# A minibinder against the nucleoside diphosphate kinase regulator

We began with a helical minibinder of 63 residues, set against the nucleoside diphosphate kinase regulator from Pseudomonadota.

Target sequence: MKHDNASADSRHGSSTQRPEDLVVSMNDYVRLRELVGDHALTEELERAIVVPADRIPKDVVTMNSRLIYADESTGTTREVELVYPDEADPVTGRVSVLAPVGCALLGLSAGQSIDWNLPGGKIHRLRVERVLFQPQPIGSDTTAARTL

Starting design: SMTIPEILLEELFEEYKDDPEMQNFLDELYLFNGYLFDPPPPGFINEKEFEELFEKQYKAFFQ

Modelled complex:
């Protein structure tokens, strides 16, 4: 099976069907750009909107978010943490951002869905049901309003 | 050209084509690990590593 011989305009739709451009923190942007080479995220990162981490809406999946998603094709829901590849362990719910599911979920808000093409022509619709935790980087949040 | 993990996964999809639970499992195996099966070289895993990954996720999926 050869994936690189898809017909013209037969894009692997999932990576180009996001509702909006990715919104990422500078730290995550830099790390992601260093990790991706020839990957679906490369083009999305080129168009990404880089903001301070505290400006990312709280219901958006970011790196190291913990979330619940539903896969409508399997009828399952999963609680996962979106991680960098060296931290991945799917059995314990840590999924790599480079993995198909991780790539698909990054940047979605609660309630949003994305279609992902799998081998054999299958399409899975993945929906973020809830973002349970979105990390806050310490360095960008130390304002006088918070402590001093 | 296909990597060893891609070949193994394709064979599993065909072997279990009439088994919906295995199809769901194989789909999730790909969704969680596909970046290890078909990355640009030299990033893919070998046959032993694929089998170990398969067994761990199989046990977890069918618990």
């Amino acid at each position: 099976m050869k994936h690189d011989n898809a017909s013209a305009d037969s894009r692997h739709g999932s990576s180009t069907q996001r509702p909006e451009d990715l919104v990422v923190s500078m730290n995550d942007y830099v790390r992601l750009r260093e990790l991706v080479g020839d990957h679906a995220l490369t083009e999305e990162l080129e168009r990404a909107i880089v903001v301070p981490a505290d400006r990312i809406p709280k219901d958006v999946v970011t790196m190291n978010s913990r979330l619940i998603y539903a896969d409508e094709s399997t009828g399952t829901t999963r609680e996962v943490e979106l991680v960098y590849p060296d931290e991945a362990d799917p059995v314990t719910g840590r999924v790599s951002v480079l993995a198909p599911v991780g790539c698909a979920l990054l940047g979605l808000s609660a309630g949003q869905s994305i279609d992902w093409n799998l081998p054999g022509g299958k399409i899975h619709r993945l929906r973020v049901e809830r973002v349970l935790f979105q990390p806050q980087p310490i360095g960008s949040d130390t304002t006088a309003a918070r402590t001093l | 050209s296909m990597t060893i993990p891609e070949i193994l996964l394709e064979e599993l999809f065909e072997e279990y084509k009439d088994d919906p639970e295995m199809q769901n499992f194989l789909d999730e195996l790909y969704l969680f690990n596909g970046y290890l099966f078909d990355p640009p070289p030299p990033g893919f895993i070998n046959e032993k590593e694929f089998e170990e990954l398969f067994e761990k996720q199989y046990k977890a999926f069918f618990q």

Every structure and binding outcome here was estimated by computation, and none was measured.

The binder lay on the target mainly through helix 2. Its Y30, L31, F32 and Y35 covered a largely nonpolar surface that included target P90, L98, P100, V101 and L118. Nearby, binder D27 and E28 formed salt bridges with target K122 and R78, while helix 3 rested on target V91.

Each mutant was built from, and compared with, the best design so far, which I'll call the reference. Mutations always refer to the binder.

## Helix 2 and its flanks

Introduced together, Y35F and Q57R were a predicted setback for binding. Binder Y35 had rested against target S96, L98 and A99, whereas phenylalanine found no steady contact. The new arginine reached target P90, but the pose shifted and binder K56 and A60 left target V91. Either mutation could have been responsible.

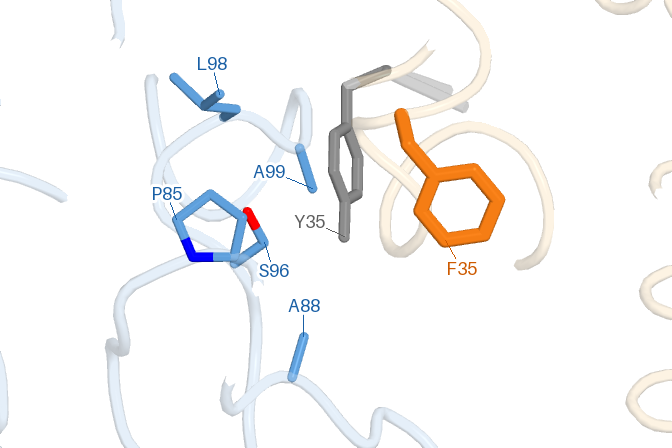
Y35F near target S96, L98 and A99, with the old side chain gray, the new one orange and target residues blue. Dashes in these pictures mark polar contacts in a single prediction; the text goes by what most predictions agree on, which may be fewer bonds.

We can label N33K with Y35P strongly affinity-reducing in the prediction. Binder N33 had only grazed target P90 and A99, and the mutant could not be placed reliably. Proline lacks a backbone amide hydrogen and may have disturbed helix 2, though the lysine could also have mattered.

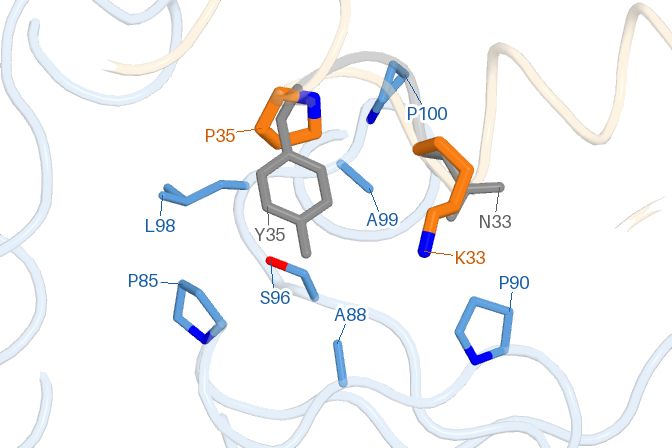
Y35P and N33K near target P90, S96, L98 and A99.

S1E with E28Q was likely neutral for binding, relative to the reference. Binder position 1 made no steady contact in either form. Glutamine gave up the salt bridge to target R78 and a hydrogen bond to target T76, while binder F32 gained contact with that arginine, perhaps compensating.

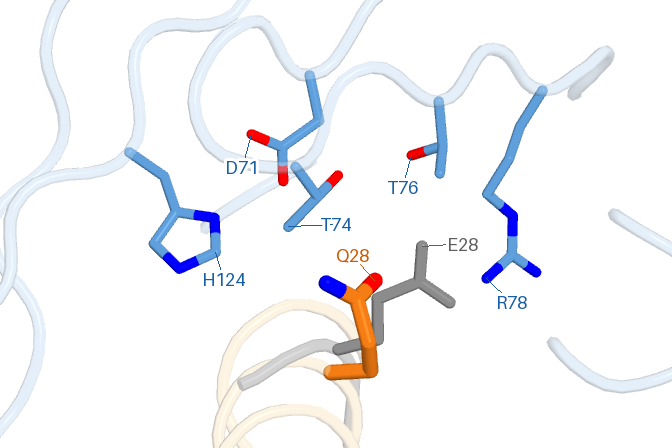
E28Q near target D71, T76, R78 and H124.

The Y35L mutant was predicted to lose affinity. The tyrosine's contacts with target S96, L98 and A99 gave way to an uncertain pose, so the structure offered no firm explanation.

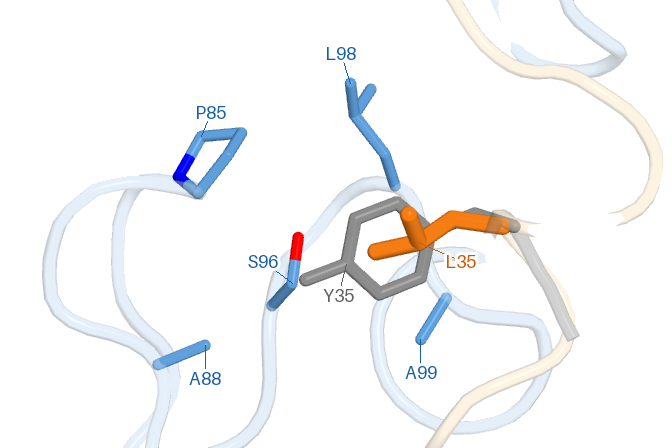
Y35L near target S96, L98 and A99.

With N33K and Q57S, the binder was expected to bind far less strongly. Both original residues had lightly touched target P90, and again no reliable pose emerged. Two large losses now shared N33K, which made it suspect without isolating it. The starting design remained the reference.

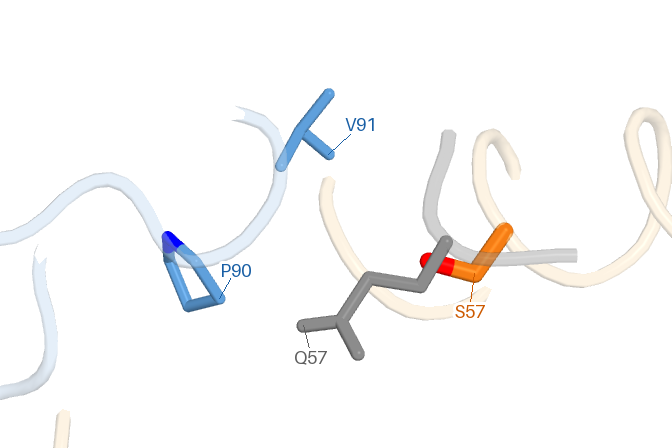
Q57S near target P90 and V91, with the mutant laid onto the earlier design's pose.

## The rim of the interface

L12A and F13Y, both in helix 1, were a computed improvement for binding. Binder position 12 had no steady contact before or after. F13 had merely brushed target P119 and K122, but tyrosine settled against that proline. Aromatic rings often stack well on proline, a plausible explanation, although L12A may have contributed. Both mutations entered the reference.

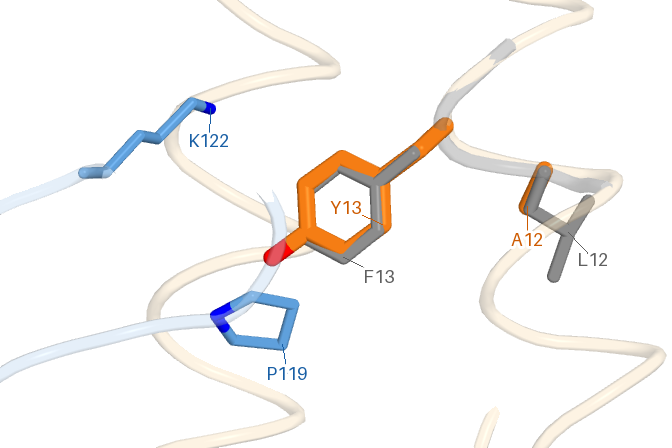
F13Y and L12A with target P119 and K122.

The prediction marked P40N as strongly affinity-enhancing, and it too was carried forward. This loop proline had made no steady contact. Asparagine just reached target D38, and binder P41 came against target H39, while binder D27 lost packing against target K122. A freer backbone may have helped, but these modest changes hardly explained so large a gain.

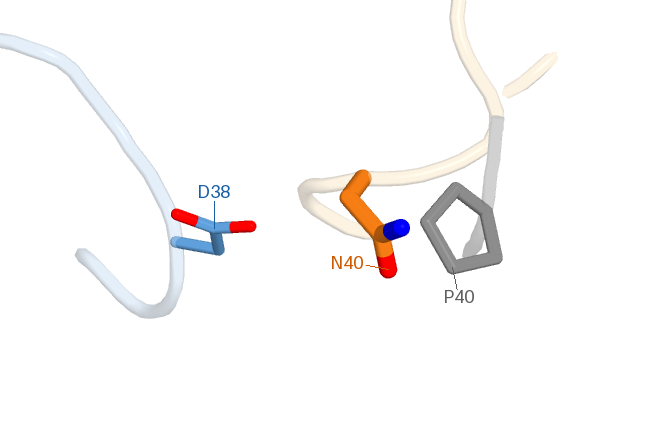
P40N near target D38, with the old binder laid onto the new pose.

Y13E with F61L was likely detrimental to binding. Glutamate lost the ring's contact with target P119, while binder position 61 skimmed target R78 with either side chain. That fitted a useful role for binder Y13, without proving it.

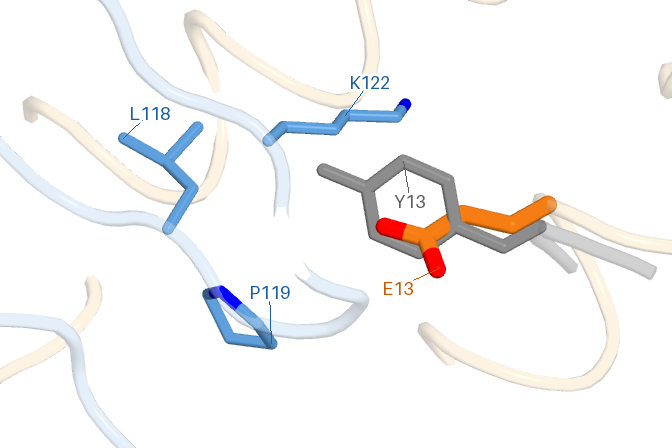
Y13E near target L118, P119 and K122.

The mutant carrying G34Q and K56Y was modelled as losing a great deal of affinity. Glutamine pressed against target P100, which glycine had scarcely touched. Tyrosine stayed on target V91 but replaced the salt bridge to target D89 with a hydrogen bond and packing. Crowding, the lost charge pair, or both may have been costly.

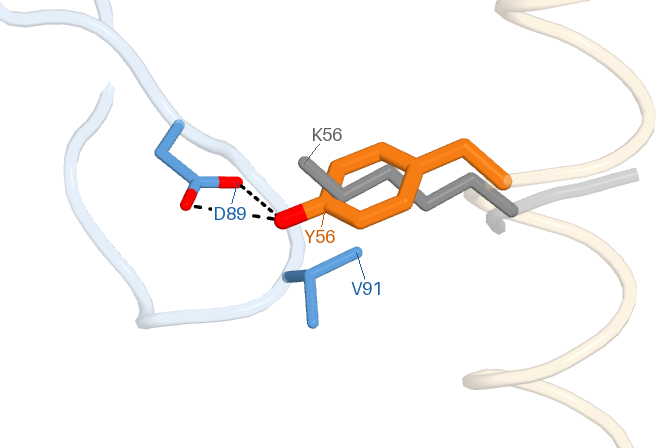
K56Y beside target D89 and V91.

Given N24D and P41A, the binder was expected to bind about as strongly as before, and neither was kept. Aspartate sat more closely on target T74, alanine lost the contact with target H39, and binder Y13 left target P119. These changes either mattered little or offset one another.

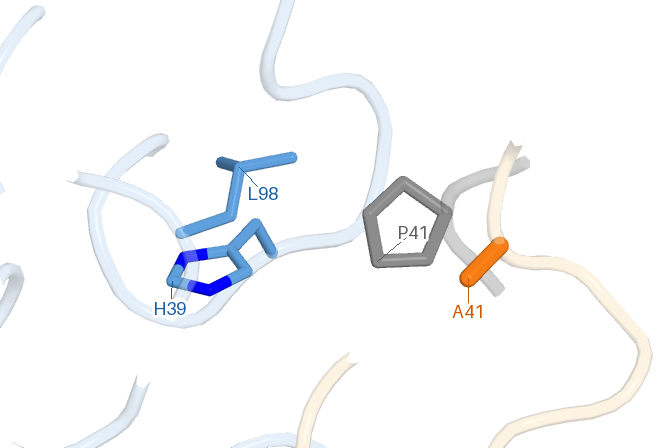
P41A near target H39 and L98.

Q23W alone was a predicted setback. Glutamine had hydrogen-bonded to target K122, whereas tryptophan simply lay against it. The lysine probably preferred a hydrogen-bond acceptor to a bulky ring.

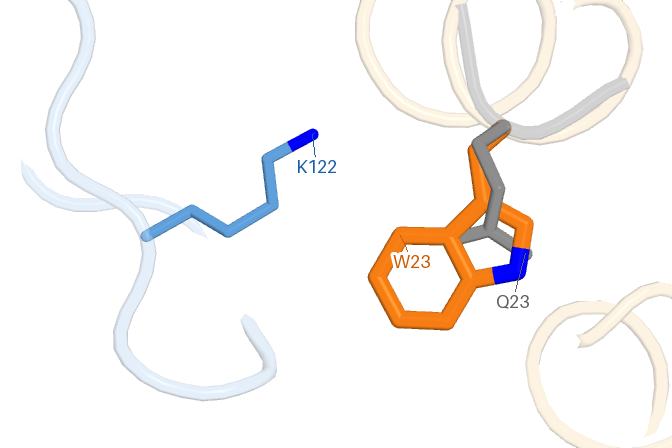
Q23W beside target K122.

## The nonpolar patch and neighbouring charges

Y35L, tried again in the updated reference, was computed to be affinity-reducing. Leucine kept target L98 and A99 but missed S96, and binder P41 parted from target H39. Evidently a nonpolar side chain was not sufficient here, though the contacts did not settle why.

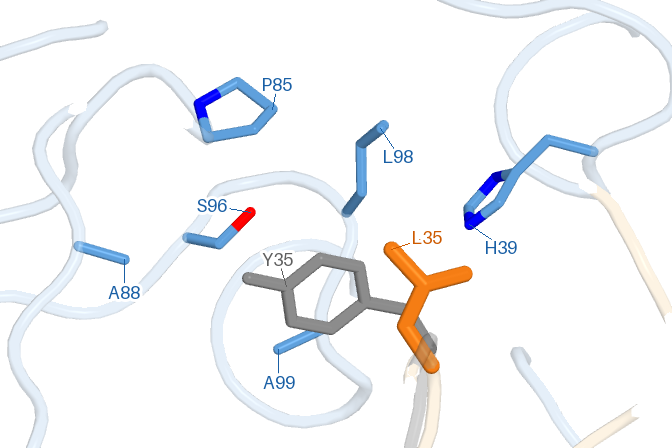
Y35L with target H39, S96, L98 and A99.

Y30V with L31I was likely very detrimental to binding. Binder Y30 had spanned target P100, L118 and P119; valine kept only L118 and picked up target H12. Isoleucine preserved the backbone hydrogen bond to target V101 but lost target L118. A new salt bridge from binder E6 to target R11 did not rescue the mutant. Both replacements branch close to the backbone, which may also have strained the helix.

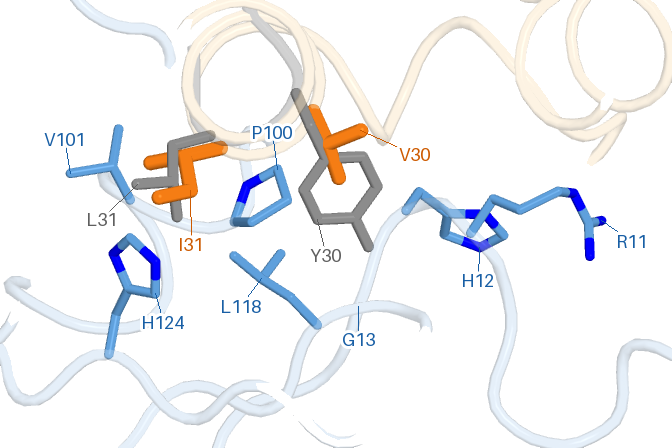
L31I and Y30V among target H12, P100, V101 and L118.

The F32D and Y35D double mutant was predicted to gain affinity, and it became the reference. Binder F32 had touched target P90, V95 and V101. Aspartate retained P90 and formed a salt bridge with target R78. Binder D35 still met target L98 and A99, and binder P42 now reached L98 too. The new charge pair was an attractive explanation, but neither mutation was tested alone. Notice that aspartate, like leucine, lost target S96, so that contact was not indispensable.

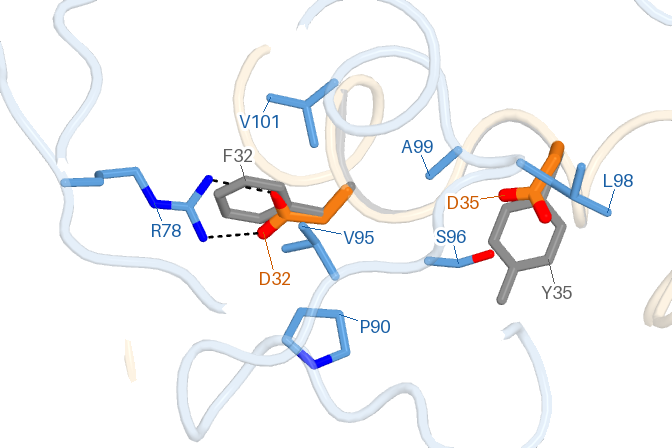
F32D and Y35D among target R78, P90, L98 and A99.

With L9I and D27M, the binder was expected to bind much less strongly. Isoleucine lost a faint contact with target P119. Methionine stayed against target L118 and H124 but could not form the salt bridge to target K122, which seemed the likelier cause.

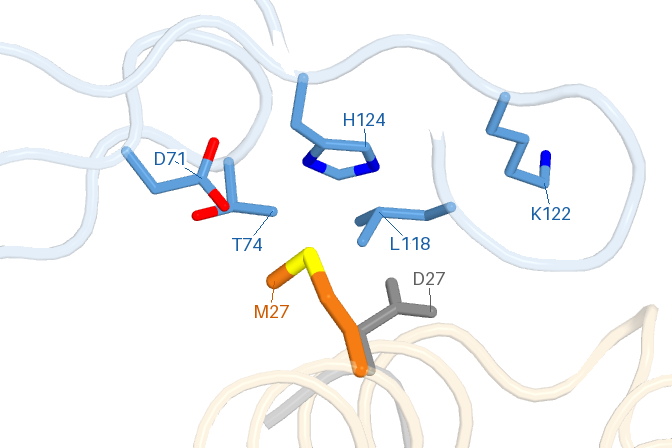
D27M near target L118, K122 and H124.

K56R and Q57T together were a neutral change in the prediction and were not adopted. Arginine preserved both the salt bridge to target D89 and the contact with target V91, which threonine only grazed, much as glutamine had. Either positive side chain appeared to serve at binder position 56.

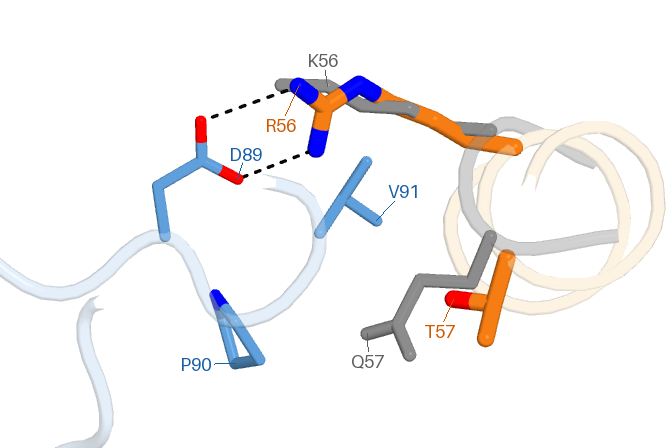
K56R and Q57T near target D89, P90 and V91.

L31K was computed to be strongly affinity-reducing. Leucine had lain against target L118, its backbone hydrogen-bonded to target V101, and the mutant had no dependable pose. Burying a charge in such nonpolar surroundings was probably too costly.

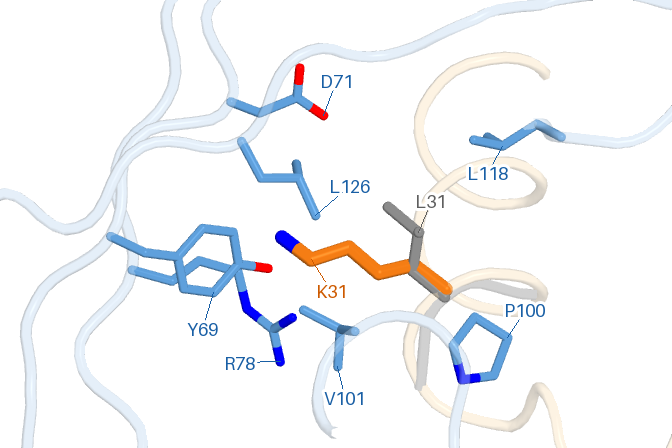
L31K near target P100, V101 and L118, with the mutant laid onto the earlier design's pose.

Y30D with D35E was likely to harm binding greatly. Aspartate kept target L118 but lost target P100 and P119, and binder Y13 also slipped off P119. Glutamate retained target L98 and A99, so suspicion fell mainly on the missing ring at binder position 30.

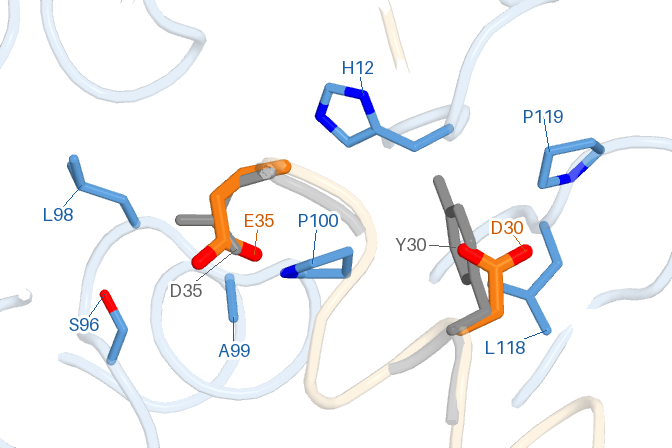
Y30D and D35E among target L98, A99, P100, L118 and P119.

## The interface as a whole

The best design overall carried L12A, F13Y, F32D, Y35D and P40N, and its predicted binding was far better than that of the start.

Final design: SMTIPEILLEEAYEEYKDDPEMQNFLDELYLDNGDLFDPNPPGFINEKEFEELFEKQYKAFFQ

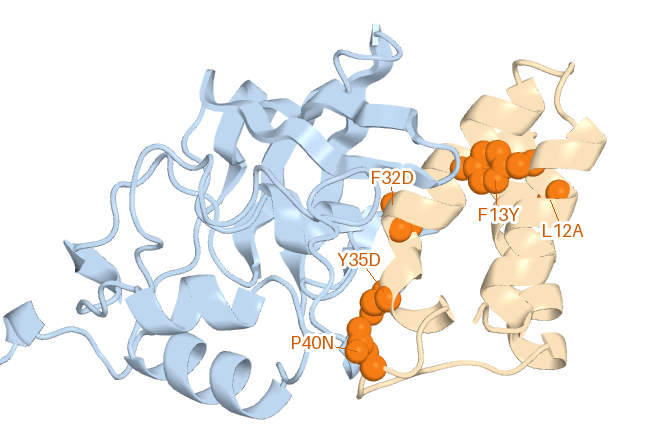
The final complex, with the target pale blue, the binder pale orange and side chains that differ from the start as orange spheres.

So what did this target want? The predictions favored a nonpolar centre on helix 2: an aromatic ring at binder position 30 across target P100, L118 and P119, and leucine at 31, with its backbone bonded to target V101. Around that centre they favored complementary charges, with binder D27 facing target K122, binder D32 facing target R78, and lysine or arginine at 56 facing target D89. The charge on binder E28 seemed dispensable when tested.

Elsewhere on the binder, they favored a hydrogen-bond acceptor at 23, asparagine over proline at 40, and tyrosine at 13, which arrived with alanine at 12. Position 35 followed no simple rule: tyrosine beat leucine, yet aspartate did well alongside D32.

The predictions argued most directly against lysine at binder position 31, tryptophan at 23 and leucine at 35. On the weaker evidence of paired mutations, they also discouraged shrinking Y30, removing the charge at 27 or 56, enlarging G34, and placing glutamate at 13, lysine at 33 or proline at 35.